# Side-chain replacements in a nanobody against a RelE/StbE toxin

The target is a RelE/StbE family addiction module toxin from Bacillota: MQRKRLQNSGRIIDVKHYTVEITNEALADMEQLYDHIAYVLQAPENAMDQYNRIADAILTLDTMAERIRIMESGPERNKGMRRLLVDNYSVFFVIQGDKAIVTDVLYSASDIESRLKG

The starting binder is a nanobody: QVQLVESGGGMVQPGGSLRLSCAASGFTFSTGIMYWVRRAPGKGPEWVSTINTHGGRSYYADSVKGRFTISRDNAKNTLYLQMNSLKPEDTALYYCAKLKGGKIRSRLDLFYWGQGTQVTVSS

The predicted pose of the binder on its target:
């Protein structure tokens, strides 16, 4: 675990810092959502905007990962899976030591259930 | 080791053409979606174009649509950008890019990048 000390006006604020990592499966998810928006919806500029918004949200996990609760139901609770919502997409990640590891990026509840059961 | 090496940049007058190449190695090129991104002086990265794995689908930023054509030759592990009707505002350092996994600290860490090739459009 890497701790960074923040100092302002004589007060030290101790914030746990996570290394944010993205698996190859999550990258494939991001390429698929890009291609869907760009090709199926014929909106390639919107595809880049959505990609960037998801990337920005993932980057916040460096300090925000443990504030997002483990999912309360379903088989993923036992795996310590957490969900970050970004528009109509869910970013799934786990905490392992000092790492926040993004494993999936999925659209819609039906896609989420099918993908996570598998 | 993933490597991306851009080439084909240069100086050209407005209305001219250039063809950029990106030599790729260290990964299975035919399975990767590829991107062109440019960085104009004093500006952040700007997405230019995307091509899917087999080349059947390509996408362009509005600012280059109709003037630029992205293509790939999977047998040669090479990505191309044909740039026609060049304008002064196309002046930038052009990069090819591919998504990467692992540690990220910024949006740019989500990509493997080459060193870039400079395109300068001026009289």

The site spans a helical face of the target, including Glu31, Tyr34, Asp35 and Tyr51, and a strand from Thr19 to Ile22. The nanobody's CDR3 loop pairs with that strand and joins CDR1, CDR2 and the framework against the helices. Numbering is sequential along each chain and follows no antibody scheme.

Every structure and change in binding described here is computed, not measured. Each design is compared with its parent, the best design so far.

## Lys103Val

Lys103, in the binder's CDR3, rests against target Thr19. What happens when valine takes its place?

Prediction: The design is a far better predicted binder and becomes the parent. Val103 touches target Thr19 and Glu21, while binder Tyr35 gains packing and a hydrogen bond with target Tyr51. Valine, being beta-branched, favors an extended backbone and may steady the strand pairing.

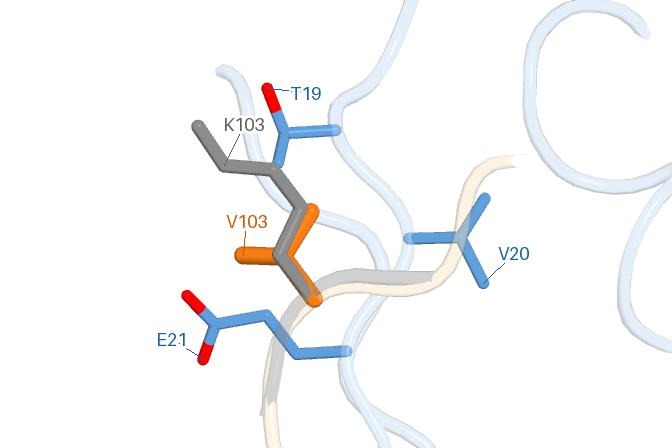
Lys103Val, with the old side chain in gray, the new one in orange, and target Thr19, Val20 and Glu21 in blue. The close-ups each come from a single predicted structure, whose polar contacts are dashed; some don't hold up in repeat predictions, and the text doesn't count them.

## Arg57Lys

In CDR2, Arg57 forms a salt bridge with target Asp35 and lies against target Tyr39. How does lysine compare?

Prediction: This replacement is expected to reduce affinity greatly. Lys57 keeps both contacts, but binder Tyr35 loses target Tyr51. Arginine's broad, flat tip may position the nanobody in a way that charge alone cannot.

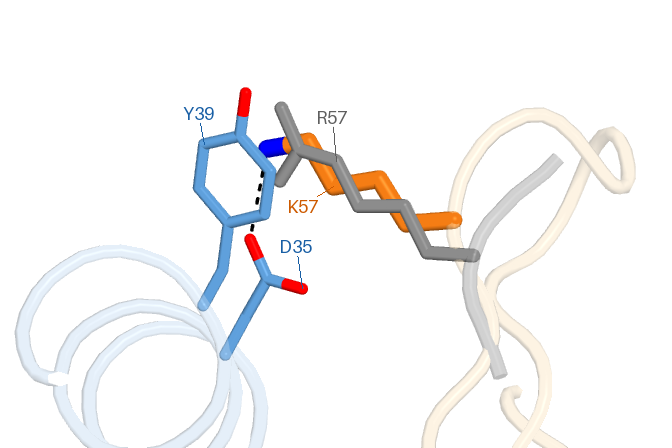
Arg57Lys beside target Asp35 and Tyr39.

## Val103Tyr

Binder Val103 touches target Thr19 and Glu21. What does a larger, aromatic tyrosine do here?

Prediction: The design is predicted to bind worse, so valine stays. Tyr103 keeps both neighbors and adds packing and a hydrogen bond with target Lys99. Valine's compact shape apparently matters more than the extra reach.

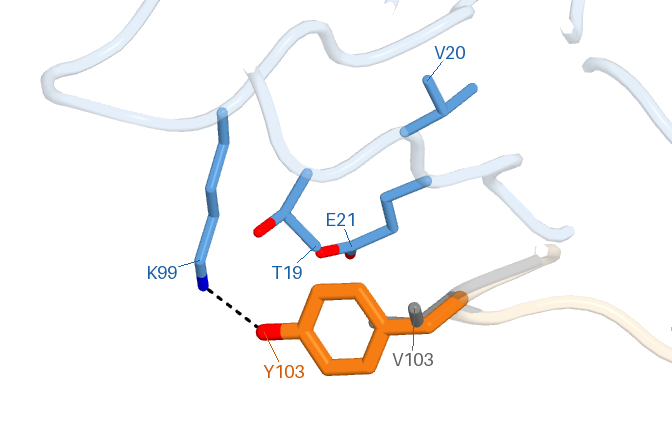
Val103Tyr with target Thr19, Val20, Glu21 and Lys99.

## Gly101Phe

Gly101 in CDR3 only grazes target Ile22 and Leu27. What follows from putting phenylalanine there?

Prediction: The result is a far poorer predicted binder. Its placement on the target is uncertain, so no new contacts can be trusted. The loop may lack room for so large a ring.

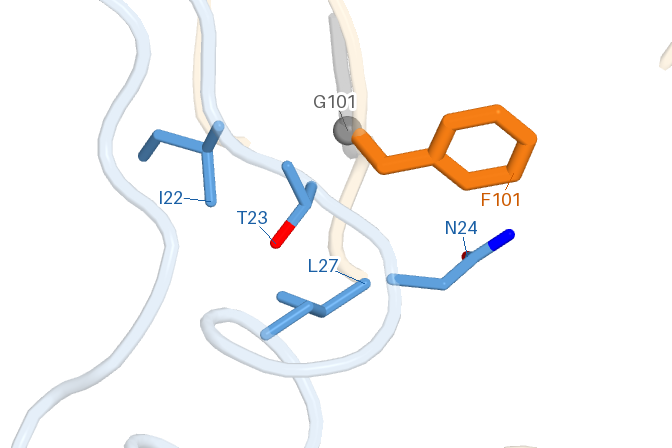
Gly101Phe near target Ile22, Thr23, Asn24 and Leu27.

## Leu99Arg

Leu99 in CDR3 sits against target Leu27, Glu31 and Tyr51. How does arginine fare among these mixed neighbors?

Prediction: The modelled interface deteriorates sharply. Arg99 gains a salt bridge with target Glu31 and a hydrogen bond to the target backbone at Asn24. However, it leaves target Tyr51, and binder Tyr35 loses target Tyr34 and Tyr51. The new polar bonds probably cannot repay the lost packing.

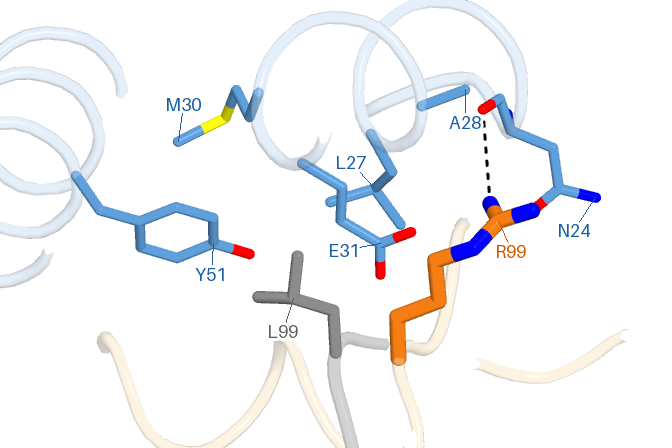
Leu99Arg among target Asn24, Leu27, Glu31 and Tyr51.

## Lys100Pro

Binder Lys100 makes only glancing contact with target Leu27. What if it becomes proline?

Prediction: Proline is predicted to impair binding severely, and no reliable bound arrangement emerges. It restricts the backbone and removes an amide hydrogen, either of which could distort CDR3 at this position.

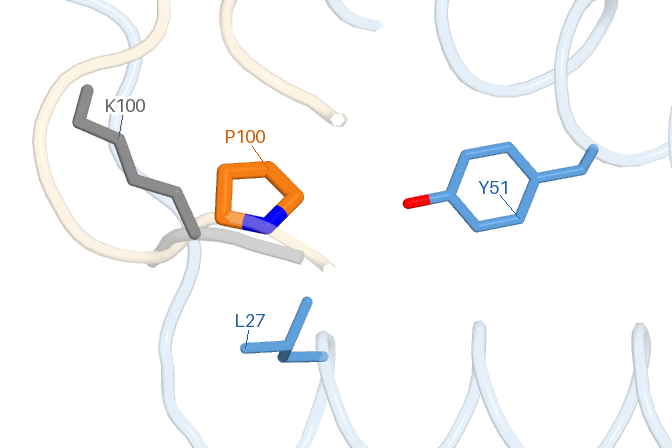
Lys100Pro with target Leu27 and Tyr51.

## Leu99Ile

The parent still has Leu99 against target Leu27, Glu31 and Tyr51. What difference does its isomer, isoleucine, make?

Prediction: The design is predicted to bind far worse, and leucine stays. Ile99 keeps the same partners and binder Leu110 gains contact with target Ala55, but binder Tyr35 again loses target Tyr34 and Tyr51. Branching nearer the backbone may disturb this aromatic cluster.

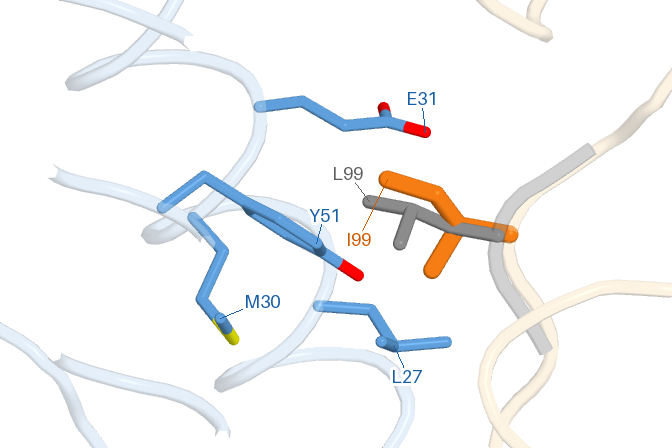
Leu99Ile among target Leu27, Met30, Glu31 and Tyr51.

## Ser106Ile

Ser106 in CDR3 just brushes target Leu59. How does hydrophobic isoleucine do beside that leucine?

Prediction: It is expected to reduce affinity greatly. The complex cannot be modelled with confidence, so contacts offer no explanation. The loop's shape may depend on a small or polar residue here.

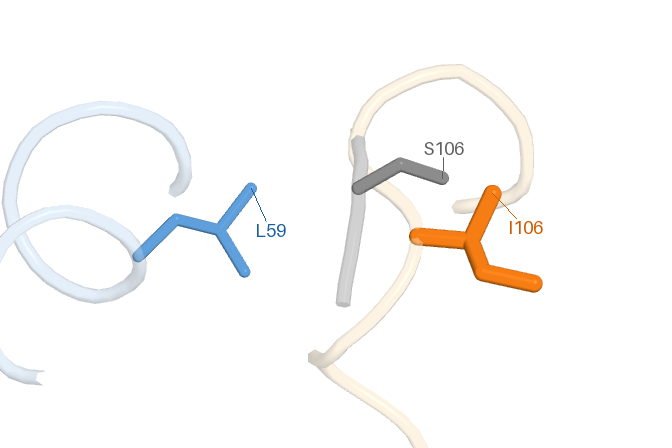
Ser106Ile beside target Leu59.

## Ile33Leu

In CDR1, Ile33 leans on target Glu31. What comes of exchanging it for leucine?

Prediction: The modelled interface improves, and Leu33 is carried forward. It keeps target Glu31 and also reaches target Tyr34, probably because branching farther from the backbone brings a methyl group up to the ring.

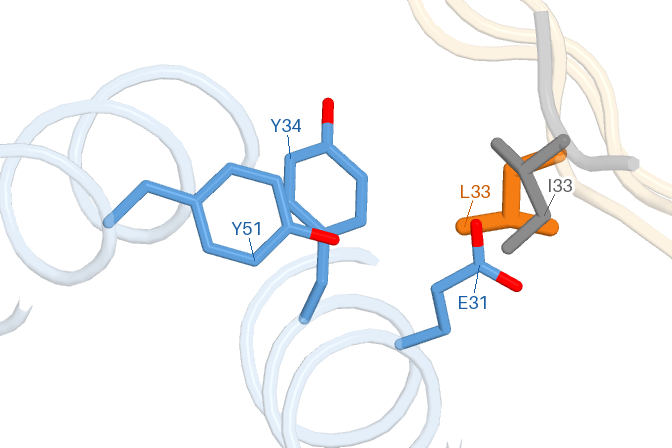
Ile33Leu with target Glu31, Tyr34 and Tyr51.

## Lys100Arg and Leu108Asp

Binder Lys100 grazes target Leu27, while binder Leu108 has no lasting contact with the target. What happens when they become arginine and aspartate, respectively?

Prediction: Together they are expected to enhance affinity, and both enter the parent. Arg100 still only grazes target Leu27, and Asp108 finds no steady target partner. The contacts do not explain the gain, and neither replacement can be credited alone.

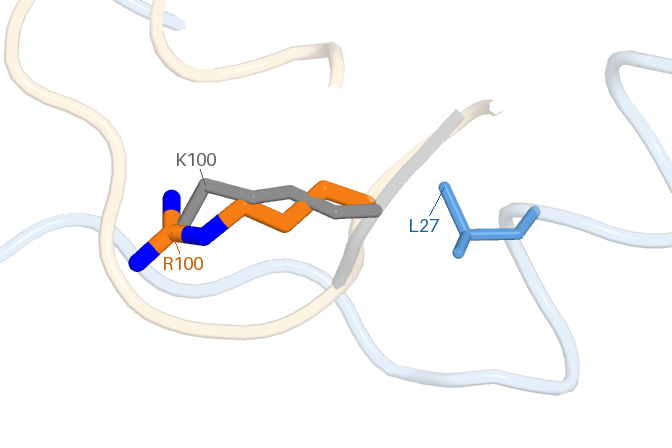
Lys100Arg beside target Leu27.

## Tyr35Arg

Tyr35 in CDR1 nestles among target Tyr34, Met48 and Tyr51, hydrogen bonding to Tyr51. How does arginine behave in its place?

Prediction: This is a far poorer predicted binder. Arg35 hardly reaches target Tyr34 and loses the other partners, although binder Leu110 picks up target Ala55. This largely nonpolar patch probably suits a ring better than a flexible, charged chain.

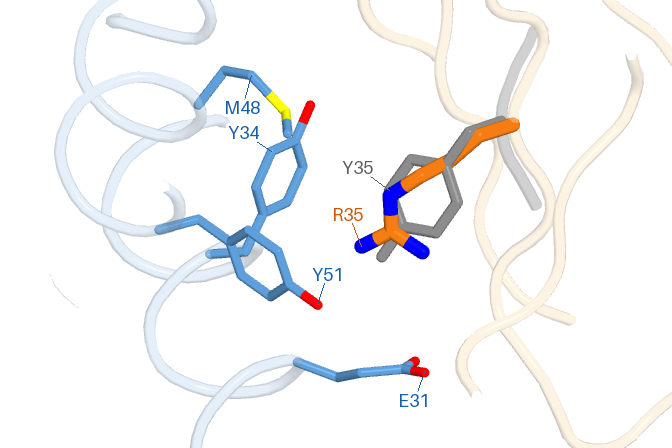
Tyr35Arg among target Glu31, Tyr34, Met48 and Tyr51.

## Ser106Val

Binder Ser106 remains in light contact with target Leu59. What about valine, which is smaller than isoleucine?

Prediction: Valine, too, is predicted to impair binding severely, and the binder's placement is again uncertain. Both replacements add beta-branching and remove a hydroxyl, so either feature could be responsible.

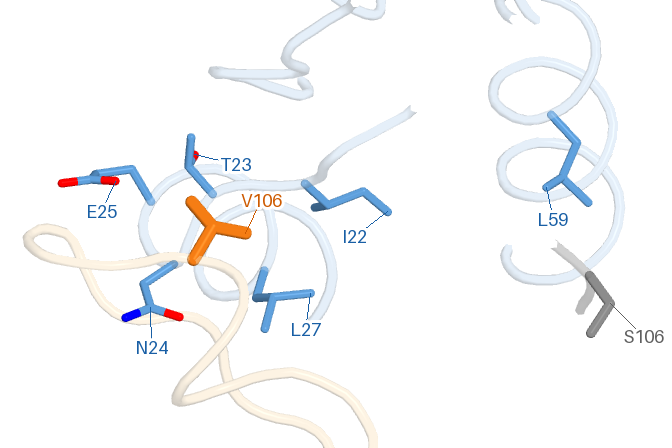
Ser106Val, laid onto the parent's pose, with target residues including Ile22, Asn24, Leu27 and Leu59.

## Gly102Gln

Binder Gly102 forms a backbone-to-backbone hydrogen bond with target Ile22. What does adding a glutamine side chain do?

Prediction: The design is predicted to bind worse. Gln102 loses that bond and only skims target Val20, Glu21 and Ile22. Glycine may allow a backbone shape or close approach that the pairing needs.

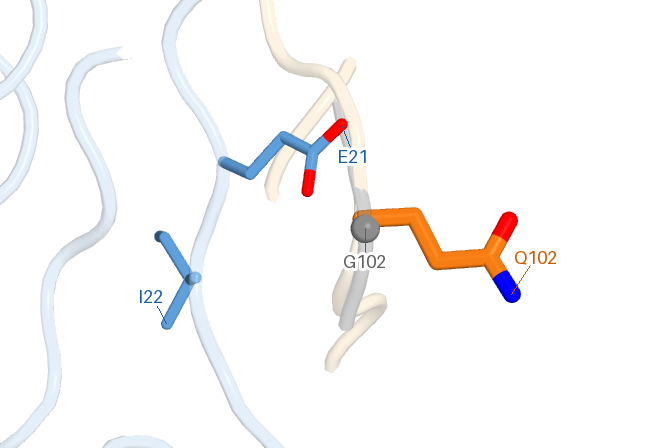
Gly102Gln beside target Glu21 and Ile22.

## Gly101Pro

Binder Gly101 lightly touches target Ile22, Asn24 and Leu27. What happens when flexible glycine gives way to rigid proline?

Prediction: Proline is predicted to improve binding, and this design becomes the parent. Pro101 settles against target Asn24 and Leu27. Its small ring may fill a space too tight for phenylalanine while holding the loop in shape.

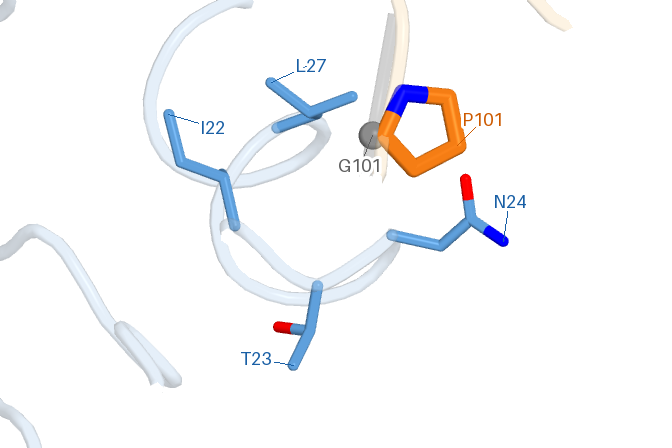
Gly101Pro near target Ile22, Thr23, Asn24 and Leu27.

## Thr50Asp and Ile104Thr

Thr50 in CDR2 touches and hydrogen bonds to target Tyr34. Ile104 in CDR3 pairs with the target backbone at Val20 and contacts target Val20, Ile22 and Leu59. How do aspartate at 50 and threonine at 104 fare together?

Prediction: The modelled interface deteriorates greatly, and the parent stands. Both hydrogen bonds survive, but Thr104 no longer packs against target Val20, and binder Tyr35 loses target Tyr34 and Tyr51. Lost hydrophobic surface or a charge beside the aromatic patch could be responsible, but the two replacements cannot be separated.

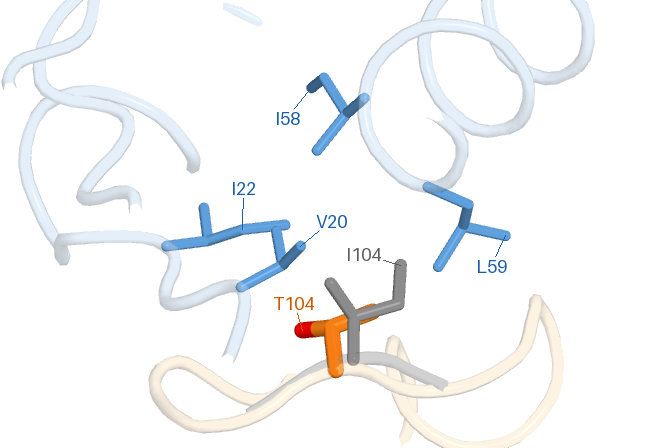
Ile104Thr with target Val20, Ile22, Ile58 and Leu59.

## What this target wants from a binder

The best design overall carries Ile33Leu, Lys100Arg, Gly101Pro, Lys103Val and Leu108Asp: QVQLVESGGGMVQPGGSLRLSCAASGFTFSTGLMYWVRRAPGKGPEWVSTINTHGGRSYYADSVKGRFTISRDNAKNTLYLQMNSLKPEDTALYYCAKLRPGVIRSRDDLFYWGQGTQVTVSS

It is a far better predicted binder than the start, and its interface is modelled with confidence.

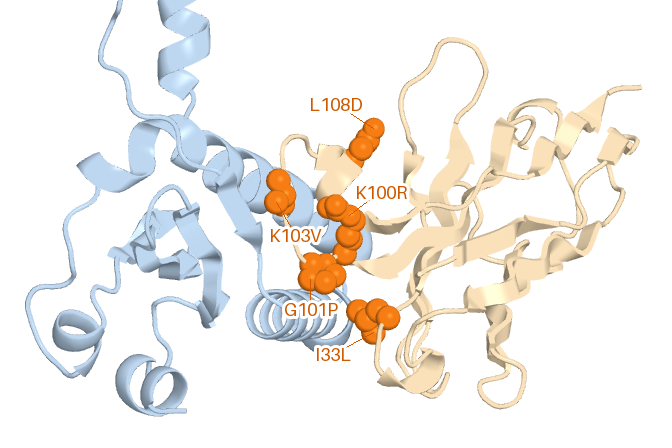
The final complex, with the target in pale blue, the binder in pale orange, and side chains that differ from the start as orange spheres.

On the helical face, the predictions favor closely fitted packing around target Tyr34 and Tyr51, supplied by binder Tyr35 and leucines at 33 and 99. They prefer arginine to lysine at binder position 57, opposite target Asp35. Binder Trp47, Tyr59 and Phe111 add aromatic contacts, and Arg107 forms a salt bridge with target Asp56, although none of these is varied.

Along the target strand, the predictions favor proline at binder position 101, glycine at 102 and compact valine at 103. Binder Thr50, hydrophobic Ile104, Arg100 and Asp108 also belong to the best design, but the evidence for them comes from paired replacements.

The predictions argue against large aromatic rings at binder positions 101 and 103, proline at 100, and beta-branched hydrophobic residues in place of Ser106. They also disfavor replacements that pull binder Tyr35 away from target Tyr51, even when a new salt bridge comes in exchange.